Interviewer: The target is VacJ from an unclassified Candidatus Nitrotoga: MNEALRFTLNRSAMQLICKQPYLDWANSFDLTQSGIWTLEQLNDDNDIFMIPQFVDPRDSVKWVEERWHVFFDNMLFDWETDETVWPKNRTLKMFLEWFDIQIHSLVWDMANEPLTIEDWSGEDNVGEDEPNGMLH

The starting design is a 92-residue minibinder: MSEEFRRLKDRMAELMEDPVLRKRFRKRAGVPEVEDPYEKLEEVFERVDSGDEAAYLAVLKVLELMAVKPEHAKAAERIAKDLKEAVERRRR

Where does it sit?

Designer: Mainly its second and fourth helices and nearby loops face a target surface of acidic residues, including Asp44, Asp45, Asp47, Asp78, Glu80 and Glu118, and the aromatics Phe77, Trp79 and Trp120. All structures and outcomes here are model predictions, untested by experiment.

Interviewer: Binder Val20 rests on target Trp120, while Glu33 makes a backbone hydrogen bond to target Asp44 and lies near the like-charged Asp45. Is the V20M+E33H variant predicted to bind less well than the start?

Designer: No, comparable binding is predicted, so the start remains the running best. Met20 keeps the tryptophan contact and His33 adds a hydrogen bond to Asp44, with no evident net benefit.

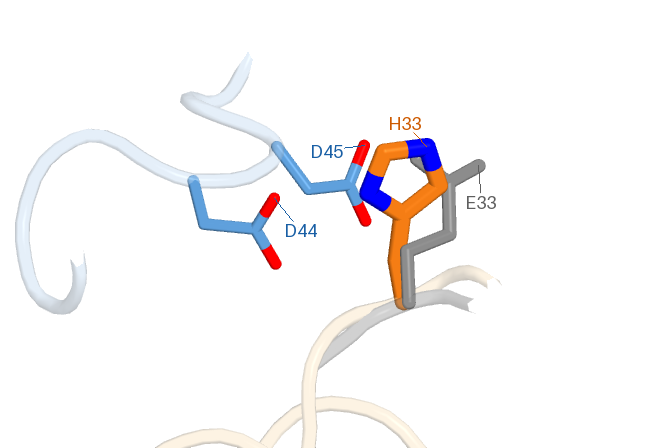
E33H beside target Asp44 and Asp45, with the old side chain gray, the new one orange and target residues blue. Only one of the repeated predictions is pictured each time, with dashes for its possible hydrogen bonds; the discussion ignores those that don't recur across predictions.

Interviewer: Binder Leu57 grazes target Thr32, and Lys69, in a loop, pairs with target Glu118 and lies against Trp120. Is L57Q+K69E predicted to be deleterious to binding?

Designer: Yes, it is predicted to be deleterious. Gln57 settles against Thr32 and Glu69 still meets Trp120, but a salt bridge becomes a like-charge encounter, the likely cost.

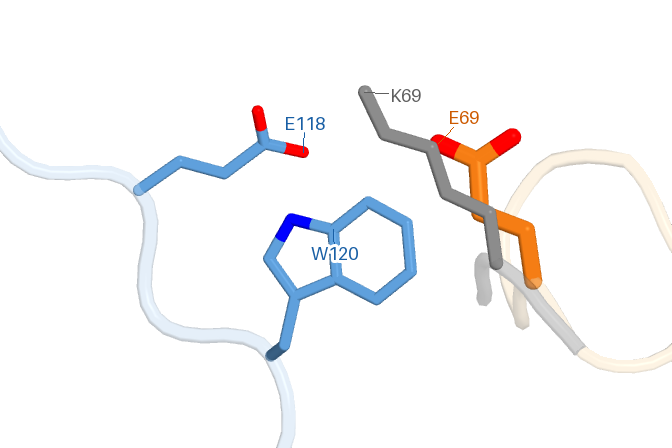
K69E with target Glu118 and Trp120.

Interviewer: On helix 2, Lys27 hydrogen-bonds to the target backbone at Leu42 and Asp44; on helix 4, Lys61 pairs with target Glu80. Is complex formation favoured or disfavoured by K27Q+K61R?

Designer: Disfavoured, in the model. Arg61 preserves its salt bridge, but the shorter, neutral Gln27 loses both backbone bonds, making it the likelier cause. Binder Arg26 also loses target Asp45.

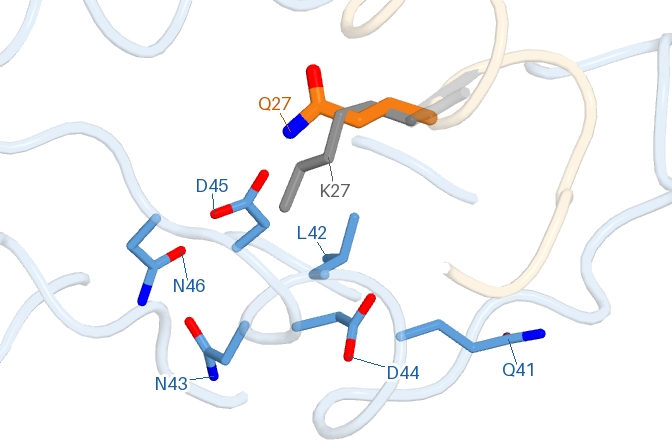
K27Q near target Leu42, Asp44 and Asp45.

Interviewer: Binder Leu65 brushes target Phe77, Asp78, Trp79 and Thr81, and Glu71 sits near the like-charged target Glu118. Predict the outcome of L65T+E71A.

Designer: It is predicted to leave complex formation about the same, and is not kept. Thr65 brushes fewer residues and Ala71 has no steady contact. Relief of repulsion may be offset elsewhere, as binder Arg28 loses its salt bridge to target Asp30.

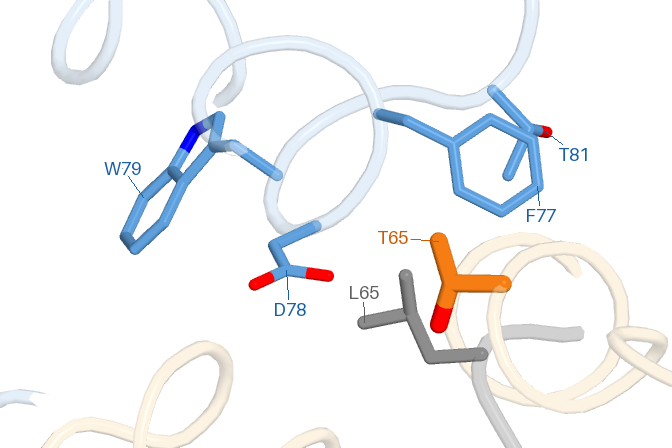
L65T with target Phe77, Asp78, Trp79 and Thr81.

Interviewer: Binder Ser2 has no steady target contact, and Ala29, on helix 2, just reaches target Trp37. Does S2A+A29L give better predicted affinity than the running best?

Designer: Yes, better predicted affinity, and this design becomes the running best. Ala2 stays clear of the target and Leu29 still only grazes Trp37, so the contacts don't explain the gain.

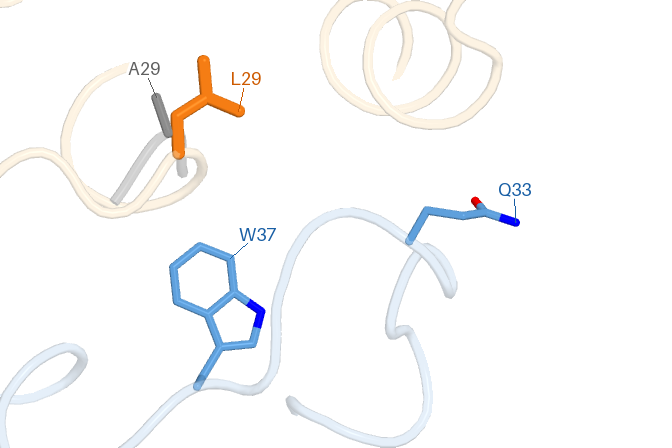
A29L near target Gln33 and Trp37.

Interviewer: Binder Arg28 lies against target Trp79, and Glu33 touches target Asp45 while its backbone bonds to Asp44. Would the R28E+E33M variant be expected to bind less well?

Designer: Yes, far weaker binding is predicted. Met33 keeps those contacts, but Glu28 leaves Trp79 for target Leu31. The binder shifts, breaking Lys27's backbone bonds and Arg26's salt bridge. Reversing a charge against so acidic a surface is the probable cause.

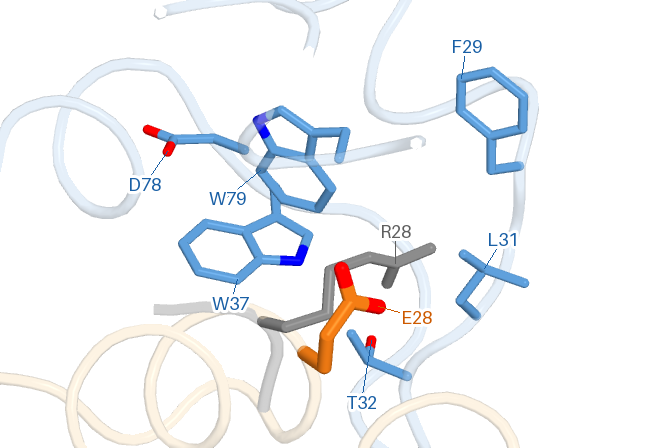
R28E with target Leu31, Asp78 and Trp79.

Interviewer: Is K27R+L65F deleterious? Lys27 bonds to the target backbone, while Leu65 lightly touches the target stretch from Phe77 to Thr81.

Designer: Yes, the prediction is deleterious. Phe65 nestles against Phe77 and Thr81, but Arg27 makes only glancing contacts, and Arg26 again loses its bridge. Charge alone seems insufficient at 27; lysine's compact ammonium group may fit the backbone carbonyls better than a broad guanidinium.

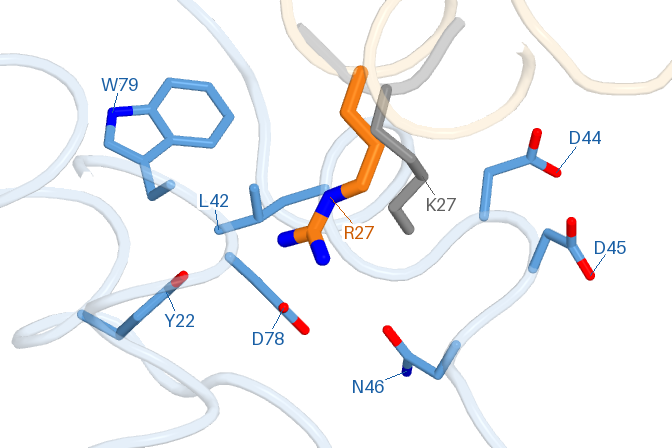
K27R among target Leu42, Asp44, Asp78 and Trp79.

Interviewer: Binder Arg26 forms a salt bridge with target Asp45, and Leu29 skims target Trp37. Is complex formation favoured or disfavoured by R26L+L29I?

Designer: It is predicted to be disfavoured. Leu26 merely grazes Trp37, and Ile29 target Gln33. The binder moves, and Lys27 and Glu33 lose their hydrogen bonds to the target. Arg26's bridge may help hold this region in register.

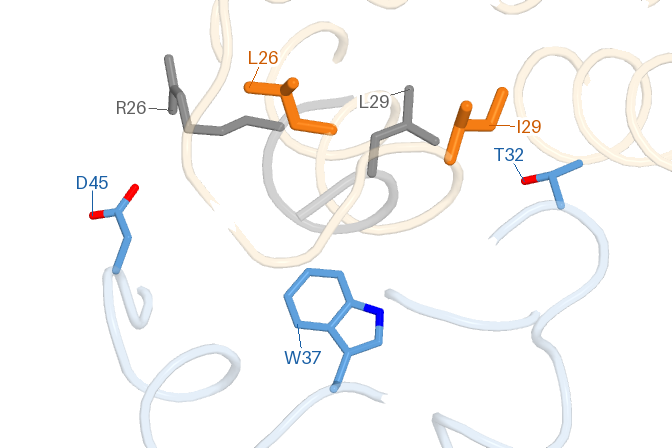
R26L and L29I with target Thr32, Trp37 and Asp45.

Interviewer: Predict the outcome of L29I+A58P. Leu29 has that faint Trp37 contact, and Ala58, on helix 4, currently has no steady one.

Designer: Complex formation is predicted to be essentially unaffected, so the running best stays. Ile29 loses touch with the target, and Pro58 meets target Gln33. Isoleucine being tolerated here points to R26L as the previous design's problem.

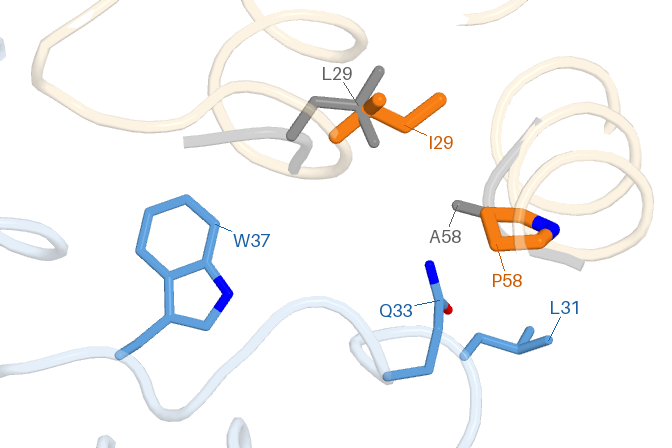
A58P and L29I with target Leu31, Gln33 and Trp37.

Interviewer: Does K27H+V68F give better computed affinity? Lys27 has its two backbone bonds, and Val68, on helix 4, rests on target Phe77.

Designer: No, poorer affinity is expected. Phe68 contacts both Phe77 and Thr81, while His27 lies against target Trp79 without the backbone bonds, and Arg26 loses its bridge. Aromatic contact apparently cannot replace those polar links.

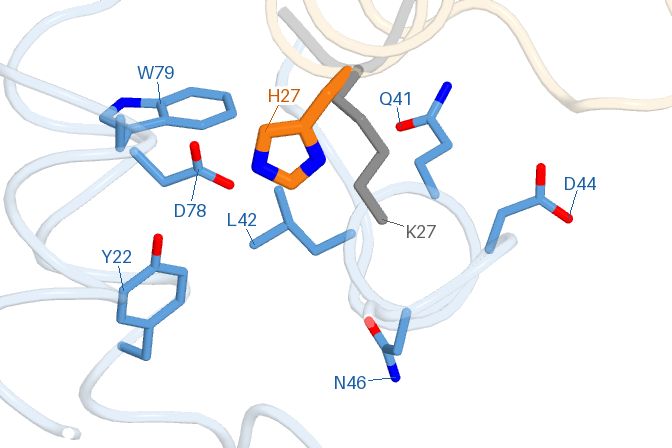
K27H with target Leu42, Asp44 and Trp79.

Interviewer: Binder Glu33 still sits by target Asp44 and Asp45, and Glu71 now lacks a steady contact. Is the E33K+E71S variant predicted to bind less well?

Designer: No, better binding is predicted, and this is the new running best. Lys33 keeps the backbone bond and lies against both aspartates; Ser71 brushes target Glu118. No new salt bridge appears, but trading two acids for a base and a neutral residue plausibly suits this negative surface.

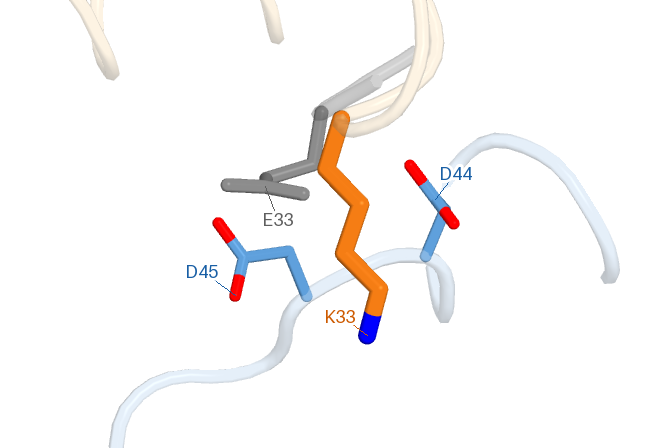
E33K with target Asp44 and Asp45.

Interviewer: Neither Ser50, on helix 3, nor Lys74, on helix 5, steadily touches the target. Is S50A+K74E deleterious?

Designer: No, it is predicted to be neutral, and is not carried forward. Neither replacement makes contact, suggesting that charge matters less away from the interface.

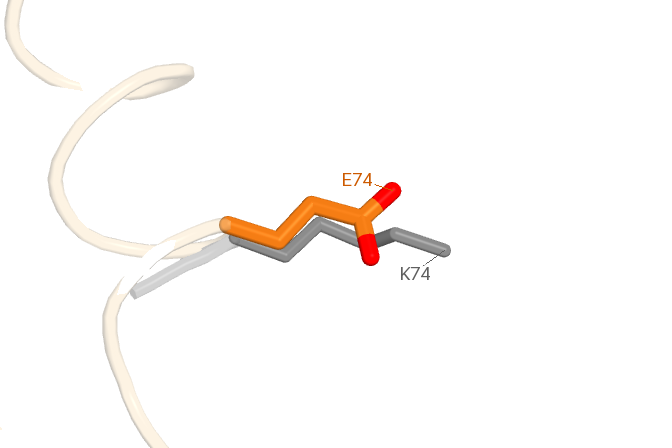
K74E, with no target residue close enough to be drawn.

Interviewer: Binder Leu57 skims target Thr32, and Lys69 engages target Glu118 and Trp120. Is complex formation favoured or disfavoured by L57R+K69N?

Designer: Disfavoured, by prediction. Arg57 remains marginal, and Asn69 keeps Trp120 but loses the salt bridge. Losing that attraction seems costly even without added repulsion.

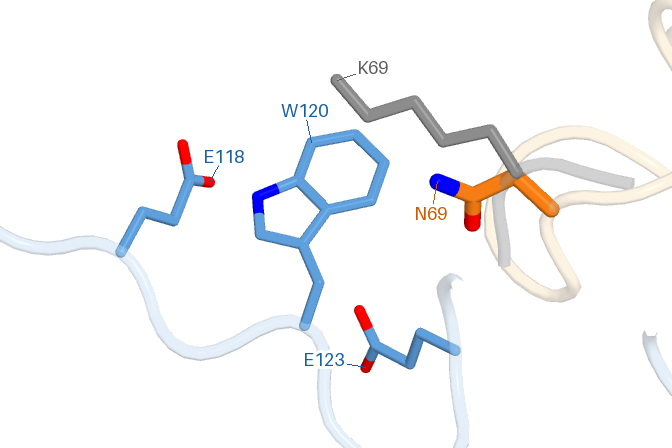
K69N with target Glu118, Trp120 and Glu123.

Interviewer: Binder Glu64 lies near the like-charged target Glu80, and Val68 rests on Phe77. Predict the outcome of E64K+V68P.

Designer: Complex formation is predicted to be disfavoured. Lys64 only brushes target Thr81 and Asp82, while Pro68 trades Phe77 for Trp120. Proline may also distort the end of helix 4, masking any benefit from the charge swap.

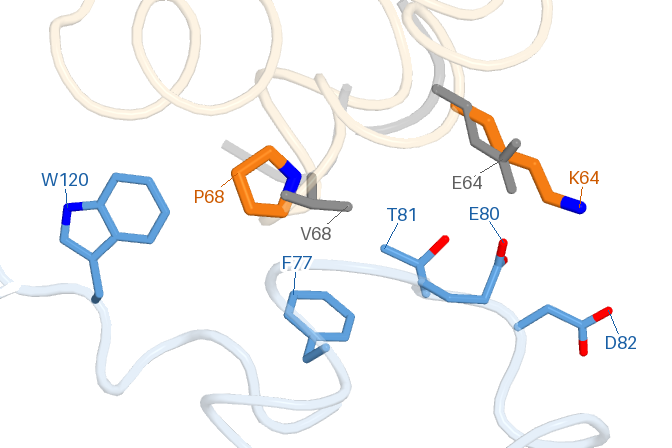
V68P and E64K with target Phe77, Glu80, Thr81, Asp82 and Trp120.

Interviewer: Binder Lys33 bonds through its backbone to target Asp44, and Ala58 now grazes target Thr32. Does K33P+A58Q give better predicted affinity?

Designer: No, modelled affinity is poorer. Gln58 just reaches target Leu31. Pro33 still touches Asp44 and Asp45, but has neither a positive charge nor a backbone NH, and the hydrogen bond disappears, which probably accounts for the decline.

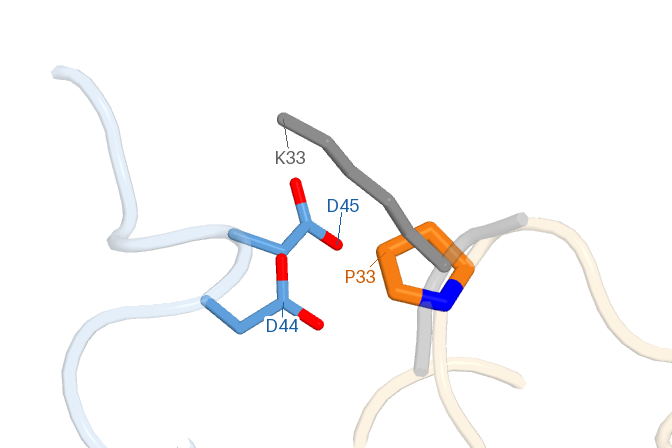
K33P with target Asp44 and Asp45.

Interviewer: Binder Lys23 forms salt bridges with target Asp45 and Asp47 and bonds to Asp45's backbone; Lys61 pairs with Glu80. Would the K23H+K61N variant be expected to bind less well?

Designer: Yes, weaker binding is predicted. His23 and Asn61 hydrogen-bond to the same acids, but the salt bridges are gone. These carboxylates seem to prefer charged partners, though the two mutations cannot be separated.

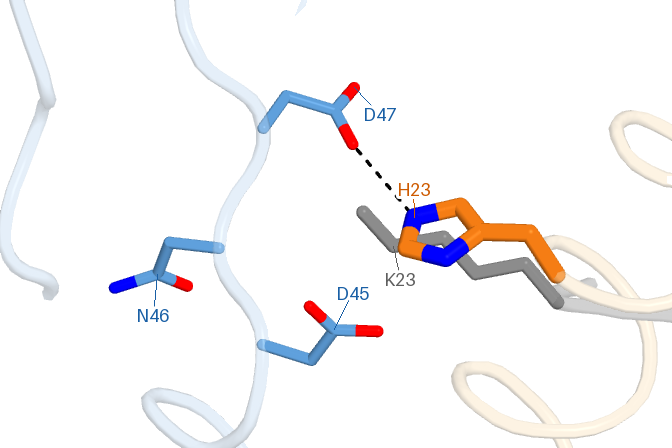
K23H with target Asp45, Asn46 and Asp47.

Interviewer: Leu29 grazes target Trp37, and Lys33 lies against target Asp44 and Asp45. Is L29A+K33E, which restores both starting residues, deleterious?

Designer: Yes, deleterious in the model. Ala29 has no steady contact, and Glu33 keeps the backbone bond but brings like charge back beside Asp45. This suggests that at least one of these positions contributed to the earlier gains.

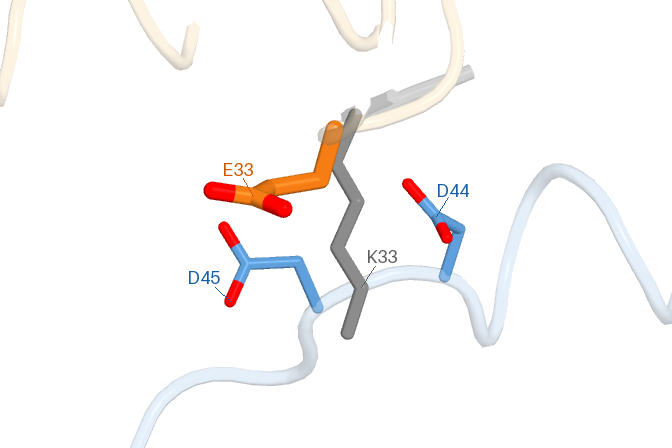
K33E with target Asp44 and Asp45.

Interviewer: Lys61 and Lys69 bridge to target Glu80 and Glu118, respectively. Is complex formation favoured or disfavoured by K61A+K69V?

Designer: The prediction is disfavoured. Ala61 loses contact and Val69 retains only Trp120. The binder repositions, and even Arg26 and Lys27 lose their usual partners, so the two bridges may help orient the whole interface.

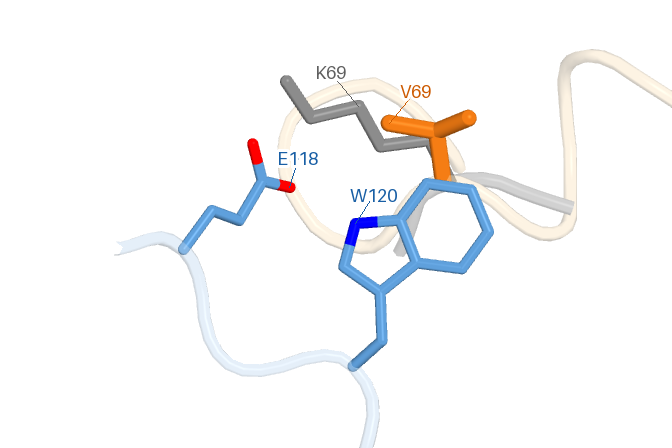
K69V with target Glu118 and Trp120.

Interviewer: Predict the outcome of K27R+K69N, replacing the lysines that hold the target's Leu42 and Asp44 backbone and its Glu118.

Designer: Complex formation is predicted to be disfavoured. The binder sits differently, with Arg27 pairing with target Asp78 instead and Asn69 touching only Trp120. The new salt bridge apparently cannot make up for the links both lysines provided.

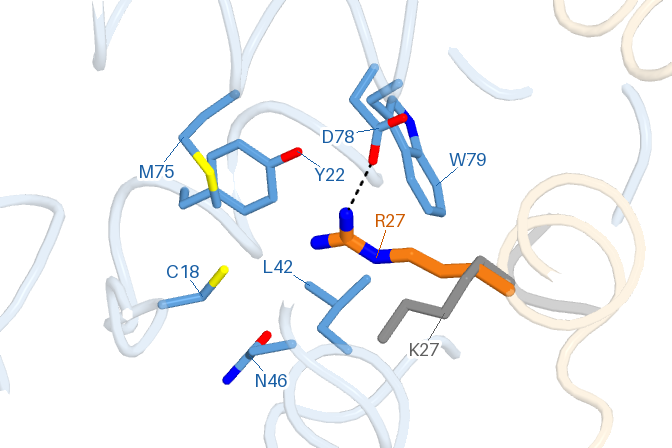
K27R with target Leu42, Asp78 and Trp79.

Interviewer: Which design is best overall?

Designer: The one carrying S2A+A29L+E33K+E71S, predicted to bind far better than the start, with a confidently modelled interface: MAEEFRRLKDRMAELMEDPVLRKRFRKRLGVPKVEDPYEKLEEVFERVDSGDEAAYLAVLKVLELMAVKPSHAKAAERIAKDLKEAVERRRR

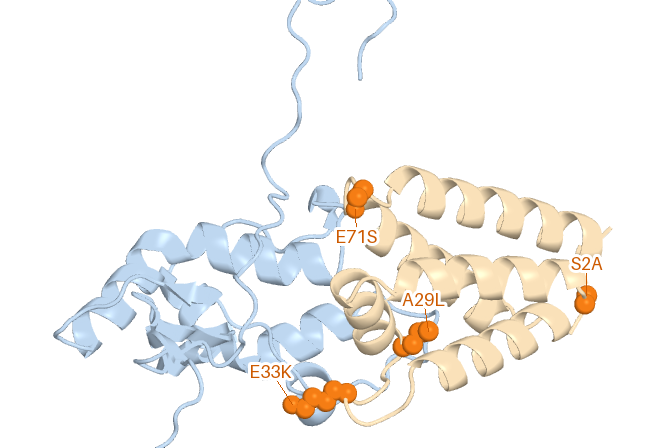
The final complex, with the target pale blue, the binder pale orange and side chains differing from the start as orange spheres.

Interviewer: What does this target want from a binder?

Designer: The predictions favour well-placed positive charges, though every mutation came paired, so individual roles are inferences. On helix 2, they favour Lys23 and Arg26 at the target's Asp45 region, Arg28 by Asp30 and Trp79, and specifically lysine at 27 for the Leu42 and Asp44 backbone. Binder Arg24, never varied, pairs with target Asp78.

Position 33 does best with lysine, its backbone free to bond to Asp44. Position 61 appears to want a base for target Glu80, and 69 a lysine for Glu118. Binder Val20 and Val68 supply hydrophobic contact with target Trp120 and Phe77, and position 29 accommodates leucine or isoleucine.

The predictions argue against acids at 28, 33 or 69, proline at 33 or 68, and giving up the salt bridges or Lys27's backbone bonds for neutral contacts or extra bulk.